# A nanobody on the surface of Cgi121

The binder covers a patch of helices, loops and a short stretch of strand on Cgi121, a subunit of the EKC/KEOPS complex from *Schizosaccharomyces pombe*. It is a nanobody, with three variable loops, CDR1 to CDR3, on a supporting framework. All structures and binding outcomes here come from prediction rather than experiment.

Target sequence: MILPLFPETQVHVFVYENVSNCAAIHEQLISQNPIYDYAFLDAATILYKKQVYSAIIRALEDRRDEQMKTKTIHSEVILSLSPKTEISSAFRQFSMTKKSKNIVVVKIDSKLTEEEEFERLDKLVEGNRVEFSDEELQKLIDFKVLKKNYKLDPSTLENPLASILSSIALRGYS

Starting binder: QVQLVESGGGLVQAGGSLRLSCAASGRTFSDYTMAWFRRAPGKEREFVAAITWEGDSTFYTDSVKGRFTISRDHAKNTVSLQMNSLRPEDTAVYYCAAESYDFGTPSEYDYWGQGTRVTVSA

Predicted complex (target, then binder):
Amino acid sequence: MILPLFPETQVHVFVYENVSNCAAIHEQLISQNPIYDYAFLDAATILYKKQVYSAIIRALEDRRDEQMKTKTIHSEVILSLSPKTEISSAFRQFSMTKKSKNIVVVKIDSKLTEEEEFERLDKLVEGNRVEFSDEELQKLIDFKVLKKNYKLDPSTLENPLASILSSIALRGYS
Amino acid sequence: QVQLVESGGGLVQAGGSLRLSCAASGRTFSDYTMAWFRRAPGKEREFVAAITWEGDSTFYTDSVKGRFTISRDHAKNTVSLQMNSLRPEDTAVYYCAAESYDFGTPSEYDYWGQGTRVTVSA
């Protein structure tokens, strides 16, 4: 997929449920295996497609403006999901862990079609691919985790999307 | 101010053992992933072993599995690499590294020591 503001940047987002090998993926990340150059998110932290796209857009804007805080665009996406600027907190809150069961995987700057990228990724992830949709994400979310990550209270529960997107868009401006 | 300092390198014959140590100062690293990397002459730095910030998960590159053991001592704020059954191919400068997270993307180790040399003679 190509975002209108970034016409030369191809982005793919995949969702996997019932992933059995998050520990093995984690090992490859720790060893810096370049085949695993994606952003691996815990799906328990993602409720909306727009949540992911807003983080991607923020990361790409910060790259364009030479304001990135992390060393790669994929790590910047993980930071950009957080309402705060602290890198370690963002990763602890949003990244896949060895105990994760469902994941969202982001590839930025892909030179492959969606199907070609999927074929590569499917060799790495042992799980069931589902559609990247609000319907599927809502089945995988942990609302206790979402509320904690974005500090949602009862007054924001009716429309959490606006509060979440504002947190992503306005980080560092208030 | 965070500083990592390696020690324990030296010259050893093939089949021998060495124990490397990495002392951390300036803060506790109890919530950091600690790793060892090595650089052989004329080669790029490569991953050797890591121990996660929880302290109970360890990872090894295939060529050292069963011969090397990484461990940490939270009270002393140190991480160690026990290297047994050493081979000439293990000759390298060994670096201690740390990052405050171990998830989501290929690791971005933010802290590095200056290295300690290990030479394994045939």
């Amino acid at each position: 997929m190509i975002l209108p503001l970034f016409p030369e940047t191809q982005v793919h987002v995949f969702v996997y449920e019932n992933v059995s090998n998050c520990a093995a993926i984690h090992e490859q990340l720790i060893s810096q295996n370049p085949i695993y150059d994606y952003a691996f998110l815990d799906a328990a932290t993602i409720l909306y497609k727009k949540q992911v796209y807003s983080a991607i857009i923020r990361a790409l804007e910060d790259r364009r403006d030479e304001q990135m805080k992390t060393k790669t665009i994929h790590s910047e996406v993980i930071l950009s999901l957080s309402p705060k600027t602290e890198i370690s907190s963002a990763f602890r809150q949003f990244s896949m862990t060895k105990k994760s069961k469902n994941i969202v995987v982001v590839k930025i700057d892909s030179k492959l079609t969606e199907e070609e990228e999927f074929e590569r990724l499917d060799k790495l992830v042992e799980g069931n691919r589902v559609e990247f949709s609000d319907e599927e994400l809502q089945k995988l979310i942990d609302f206790k985790v979402l509320k904690k990550n974005y500090k949602l209270d009862p007054s924001t529960l009716e429309n959490p999307l606006a509060s979440i997107l504002s947190s992503i868009a306005l980080r560092g401006y208030s | 101010q965070v500083q990592l300092v390696e020690s324990g390198g030296g010259l050893v014959q093939a089949g021998g053992s060495l124990r490397l140590s990495c002392a951390a100062s300036g803060r506790t690293f109890s919530d950091y992933t600690m790793a060892w990397f090595r650089r052989a002459p004329g080669k790029e730095r490569e991953f050797v072993a890591a121990i996660t910030w929880e302290g109970d998960s360890t990872f090894y590159t295939d060529s050292v599995k069963g011969r090397f053991t990484i461990s940490r001592d939270h009270a002393k704020n140190t991480v160690s690499l026990q290297m047994n059954s050493l081979r000439p191919e293990d000759t390298a400068v060994y670096y201690c590294a740390a990052e405050s997270y171990d998830f989501g993307t290929p690791s971005e180790y933010d802290y590095w020591g200056q290295g300690t040399r290990v030479t394994v003679s045939a």

Numbering runs sequentially along each chain, following no antibody scheme. Each round mutates the best binder so far, called the parent sequence.

## CDR3 and its neighbouring loops

Does p.Glu54Ser + p.Pro106Leu enhance binding? Binder Glu54 forms a salt bridge with target Lys98, while Pro106 in CDR3 rests against target Leu29, Tyr36 and Asp37.

Yes, predicted binding improves, and both mutations are kept. Ser54 has no steady contact, but Leu106 retains proline's partners and adds target Gln32. That extra packing may help, though neither mutation is tested alone.

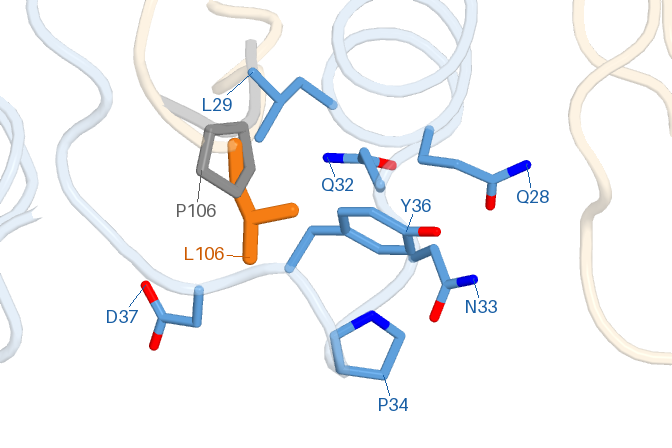
The p.Pro106Leu site, with the old side chain gray, the new one orange, and target residues including Leu29, Gln32, Tyr36 and Asp37 blue. The close-ups each come from a single predicted structure, whose polar contacts are dashed; the description keeps to bonds found in a majority of the models.

How does p.Ser100Thr + p.Leu106Pro compare with the parent sequence? Binder Ser100 grazes target Ser88, and Leu106 meets target Leu29, Gln32, Tyr36 and Asp37.

It probably underperforms and is dropped. Thr100 still only grazes Ser88, while proline gives up Gln32 and binder Thr105 leaves target Ile78. Thinner packing may be the cost.

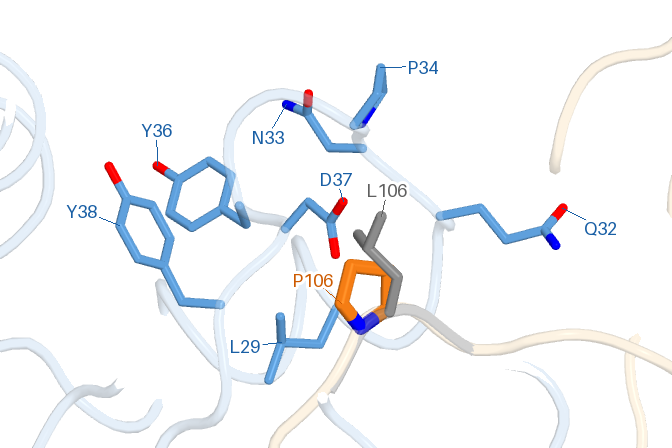
The p.Leu106Pro site beside target Leu29, Gln32, Tyr36 and Asp37.

True or false: p.Asp31Glu + p.Ser107Thr would favor binding? Asp31 in CDR1 brushes target Ser88. Binder Ser107 lies against target Ile30 and makes backbone hydrogen bonds to target Leu29 and Gln32.

False; the pair is predicted to disfavor binding and is discarded. Glu31 remains marginal, and Thr107 keeps the backbone bonds but loses Ile30. A salt bridge from binder Lys65 to target Glu27 also disappears, and either loss could matter.

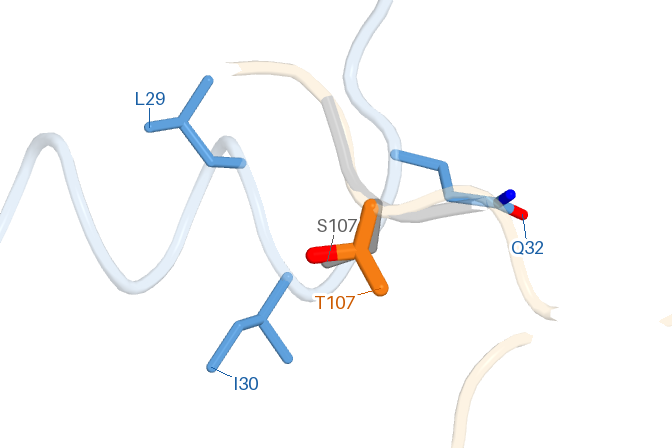
The p.Ser107Thr site with target Leu29, Ile30 and Gln32.

Does p.Trp53Thr + p.Leu106Pro strengthen binding? Trp53 in CDR2 leans on target Arg92, and binder Leu106 covers the patch around target Gln32.

No, predicted binding falls, so the parent sequence stays. Thr53 finds no steady partner, and proline again loses Gln32. Threonine probably cannot replace the broad face that an aromatic ring offers arginine, though both mutations may contribute.

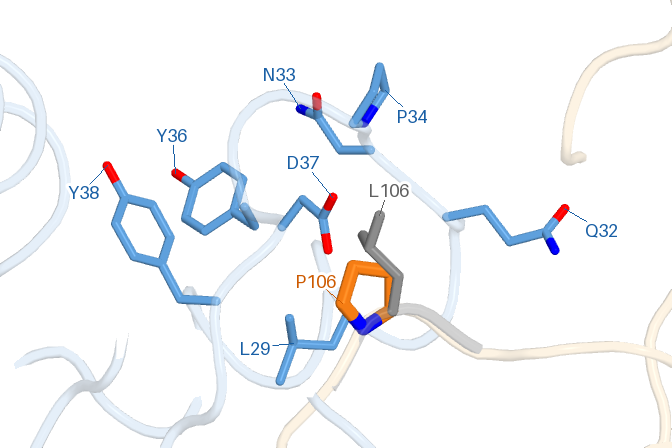
The p.Leu106Pro site among target Leu29, Gln32, Tyr36 and Asp37.

How does p.Thr52Val + p.Leu106Pro fare? Thr52 in CDR2 just reaches target His26, while binder Leu106 contacts target Leu29, Gln32, Tyr36 and Asp37.

It is expected to fall far short and is rejected. The binder cannot be placed with confidence, so contacts cannot explain the drop.

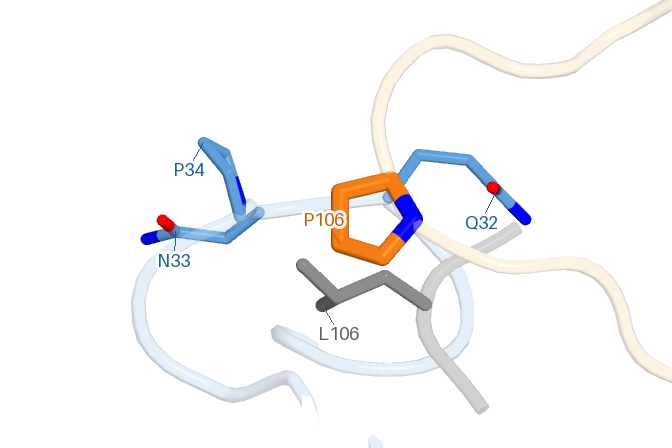
The p.Leu106Pro site near target Gln32, Asn33 and Pro34, with the old binder laid onto the new pose.

Is it true that p.Phe103Met + p.Ser107Val would favor binding? Binder Phe103 touches target His26, Met96 and Thr97, with a backbone hydrogen bond to target Ser95. Binder Ser107 sits against target Ile30.

True, according to the prediction, and both mutations carry forward. Met103 settles against Ser95 and Thr97, Val107 preserves serine's contacts, and binder Asp102 and Phe37 gain target Ile30 and Gln32, respectively. Flexible methionine may let the loop seat better, but its effect cannot be separated from valine's.

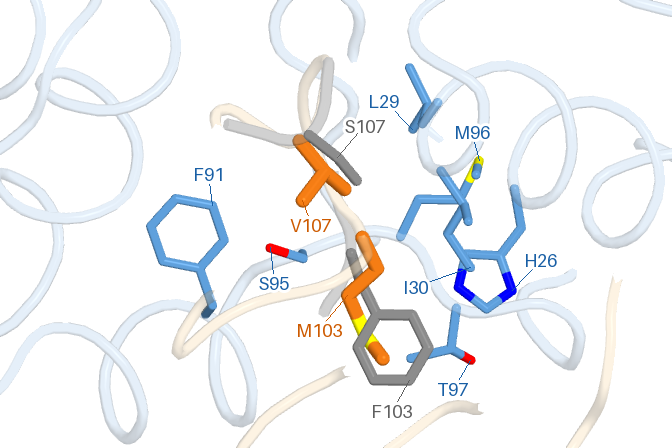
The p.Phe103Met + p.Ser107Val sites with target His26, Ile30, Ser95 and Thr97.

## The faces around target Ile30 and Phe91

Does p.Phe59Asn + p.Tyr101Trp improve binding? Phe59 in CDR2 spans target His26, Glu27 and Ile30, and Tyr101 in CDR3 meets target Phe91.

No, modelled binding weakens, and neither is kept. Asn59 hydrogen-bonds to target Ser31 and the Glu27 backbone, and Trp101 to target Ser88, while binder Phe47 loses Ile30. The new polar bonds probably fail to repay the lost aromatic packing.

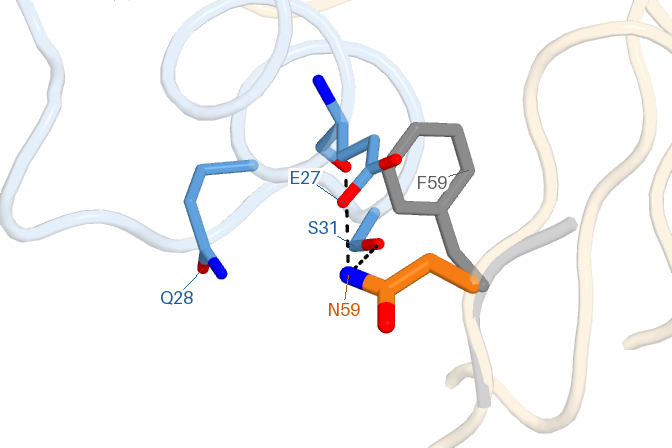
The p.Phe59Asn site near target Glu27, Gln28 and Ser31, with the old binder overlaid on the new pose.

How does p.Trp53Glu + p.Leu106Met + p.Val107His + p.Tyr109His + p.Asp110Glu compare? Binder Trp53 touches target Arg92, and Asp110 pairs with target Lys71. Binder Leu106, Val107 and Tyr109 gather around target Leu29, Ile30 and Gln32.

It probably performs far worse, and the parent sequence stands. No reliable bound arrangement emerges, and no single mutation can be blamed.

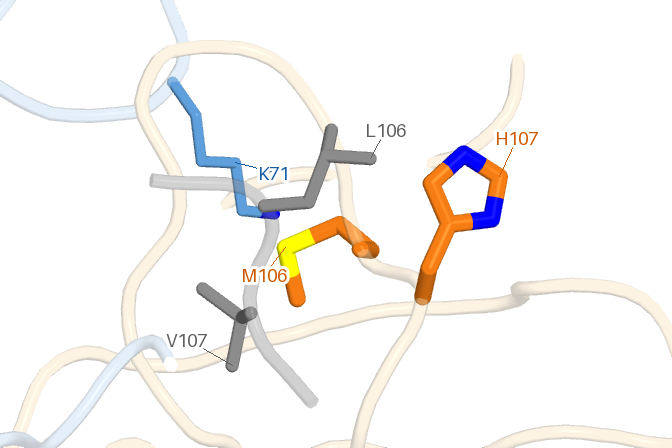
The p.Leu106Met + p.Val107His sites and target Lys71, with the old binder overlaid on the new pose.

True or false: p.Met103Phe + p.Leu106Pro + p.Val107Leu would favor binding? Binder Met103 contacts target Ser95 and Thr97, while Leu106 and Val107 cover the surface around target Leu29 and Ile30.

False; computed binding is far poorer, and the set is dropped. The pose is too uncertain to read. Leucine may be too bulky at binder position 107, but it is not tested alone.

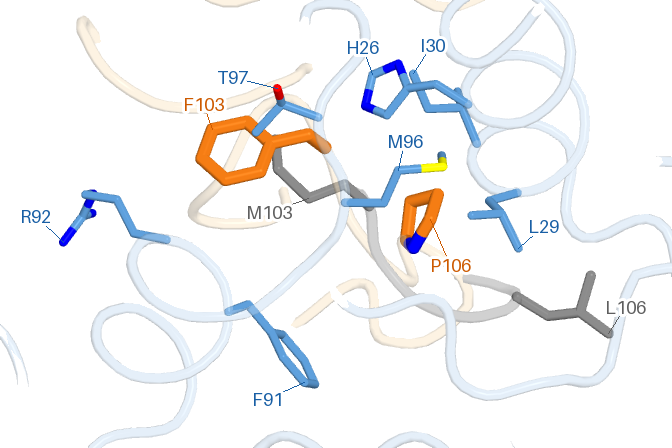
The p.Met103Phe + p.Leu106Pro sites with target His26, Leu29, Ile30 and Thr97.

Does p.Arg27Phe + p.Gly55Asp + p.Glu99Ala + p.Leu106Phe + p.Val107Thr enhance binding? Binder Arg27, Gly55 and Glu99 have no steady target contacts. Leu106 touches target Leu29, Gln32, Tyr36 and Asp37, and Val107 touches target Ile30.

Yes, binding is predicted to improve, and all five enter the parent sequence. Asp55 forms a salt bridge with target Lys98, Phe106 shifts to target Gln32, Asn33 and Pro34, and Thr107 adds a hydrogen bond to the target Leu29 backbone. Phe27 and Ala99 remain without partners. The added polar links plausibly help, although binder Asp110 loses its bridge to target Lys71.

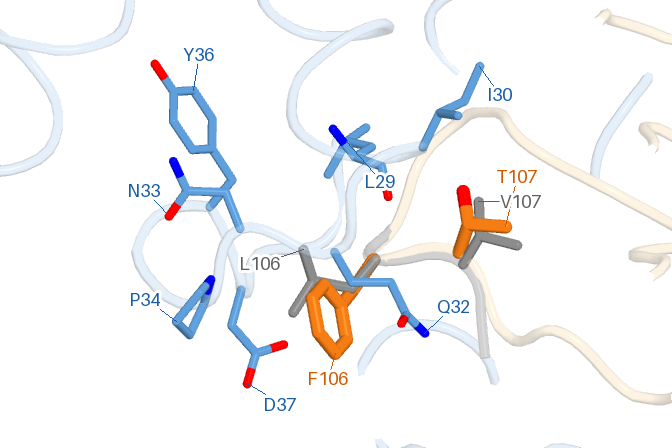
The p.Leu106Phe + p.Val107Thr sites with target Leu29, Ile30, Gln32, Asn33 and Pro34.

## The helix bearing target Phe91 and Arg92

How does p.Tyr101Trp alone compare with the parent sequence? Binder Tyr101 lies against target Ile87 and Phe91.

It probably matches it and is not adopted. Trp101 additionally reaches target Ser75 and Ser88, but binder Thr105 loses Phe91, so gain and loss may cancel.

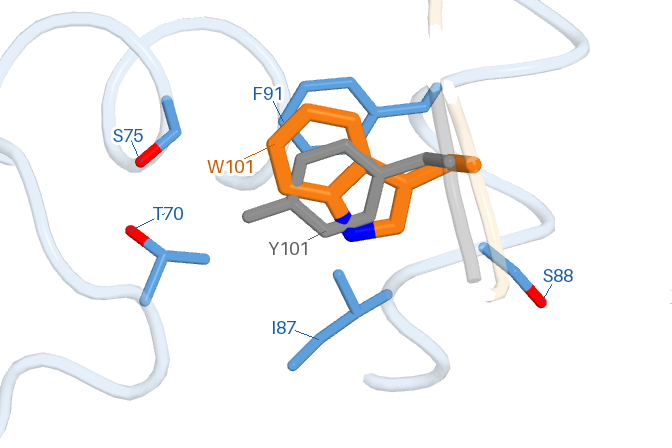
The p.Tyr101Trp site with target Ser75, Ile87, Ser88 and Phe91.

Is it true that p.Asp31Glu + p.Trp53Tyr would favor binding? Both binder residues engage target Arg92, Asp31 by a salt bridge and Trp53 by packing.

False; predicted binding is about the same, and the parent sequence stays. Glu31 makes a backbone hydrogen bond to Arg92, which Tyr53 only skims. New packing elsewhere, including binder Tyr101 against target Ser88, may compensate.

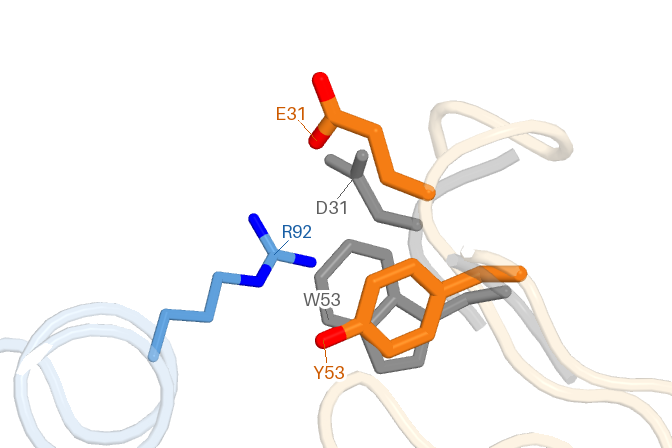
The p.Asp31Glu + p.Trp53Tyr sites around target Arg92.

## CDR2 and CDR3 across the patch

Does p.Met103Trp + p.Thr107Val strengthen binding? Binder Met103 touches target His26 and Thr97, and the Thr107 hydroxyl bonds to the target Leu29 backbone.

No, expected binding declines, and both are discarded. Trp103 also reaches target Lys98, but valine lacks the hydroxyl, and binder Asp102 loses a hydrogen bond to target His26 and contact with target Ile30. Those losses may outweigh the added packing.

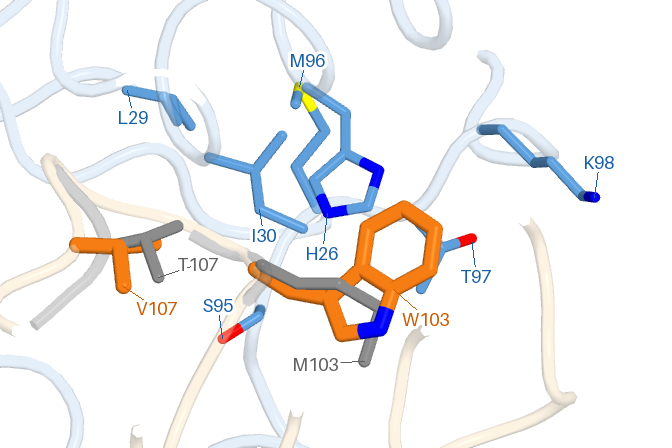
The p.Met103Trp + p.Thr107Val sites with target His26, Leu29, Thr97 and Lys98.

How does p.Tyr101Trp + p.Phe106Pro fare? Binder Tyr101 meets target Ile87 and Phe91, and Phe106 rests on target Gln32, Asn33 and Pro34.

It probably outperforms the parent sequence and replaces it. Trp101 contacts target Ser75 and Phe91, while Pro106 keeps Gln32 and recovers target Leu29, Tyr36 and Asp37. Tryptophan alone makes little difference in this background, so proline likely supplies the gain, perhaps in concert with it. Its presence in earlier losing variants suggests that context matters.

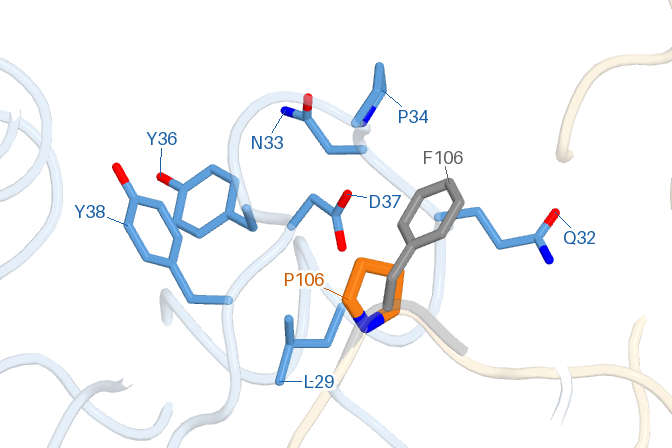
The p.Phe106Pro site with target Leu29, Gln32, Pro34, Tyr36 and Asp37.

True or false: p.Phe59Asn + p.Asp102Gln would favor binding? Binder Phe59 covers target His26, Glu27 and Ile30, while binder Asp102 hydrogen-bonds to that histidine and touches the isoleucine.

False; predicted binding drops sharply, and the pair is rejected. Asn59 retains only Glu27, and Gln102 merely brushes target Phe91. Releasing His26 and Ile30 at both positions is the likely cause.

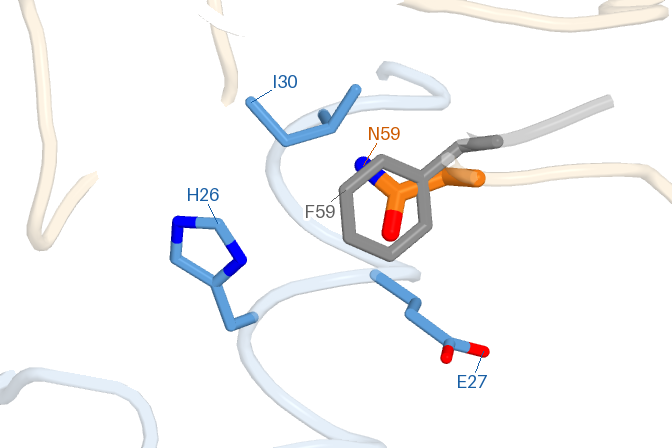
The p.Phe59Asn site with target His26, Glu27 and Ile30.

Does p.Trp53Tyr + p.Trp101Tyr + p.Thr107Val enhance binding? Binder Trp53 leans on target Arg92, Trp101 meets target Ser75 and Phe91, and the Thr107 hydroxyl bonds to target Leu29.

No, modelled binding is reduced, and the parent sequence remains. Tyr101 keeps the same partners, but Tyr53 hardly reaches Arg92, and Val107 trades the hydroxyl bond for contact with target Ile30. The latter two changes are the likelier costs.

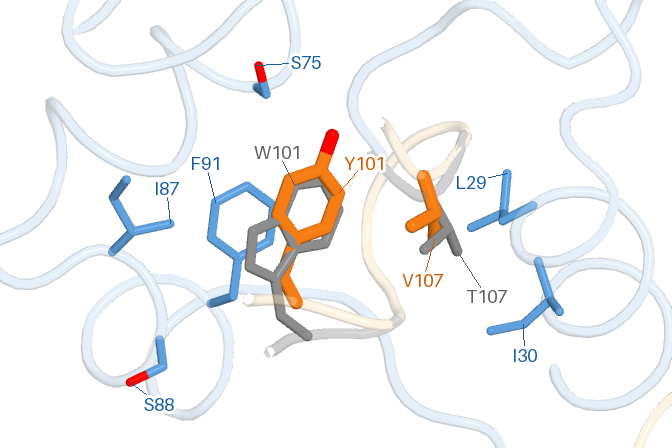
The p.Thr107Val + p.Trp101Tyr sites with target Leu29, Ile30, Ser75 and Phe91.

## The whole interface

The best design, predicted to bind far better than the start, carries p.Arg27Phe + p.Glu54Ser + p.Gly55Asp + p.Glu99Ala + p.Tyr101Trp + p.Phe103Met + p.Ser107Thr.

Final binder: QVQLVESGGGLVQAGGSLRLSCAASGFTFSDYTMAWFRRAPGKEREFVAAITWSDDSTFYTDSVKGRFTISRDHAKNTVSLQMNSLRPEDTAVYYCAAASWDMGTPTEYDYWGQGTRVTVSA

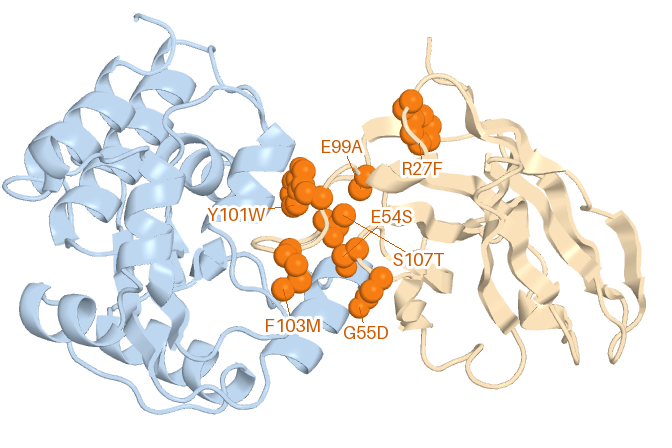
The final complex, with the target pale blue, the binder pale orange and side chains that differ from the start as orange spheres.

The predictions favor a binder that surrounds target His26 and Ile30, using aromatic Phe47 and Phe59 and the short, hydrogen-bonding Asp102. At the edges, they suggest a broad ring at binder position 53 for target Arg92 and an acid at 55 for target Lys98.

CDR3 carries most of the modelled interface. The favored combination has an aromatic residue at 101 for target Phe91, flexible methionine at 103, proline at 106 against target Leu29 and Tyr36, and small, hydroxyl-bearing threonine at 107. The last two preferences depend on the surrounding sequence. Binder Gly104 bonds to the target Phe40 backbone, and Glu108 to target Lys71, Thr72 and Ser75, though neither binder residue is varied.

The predictions argue against asparagine at binder position 59, glutamine at 102, nonaromatic residues at 53 and bulky ones at 107, with the caution that each appears only alongside other mutations.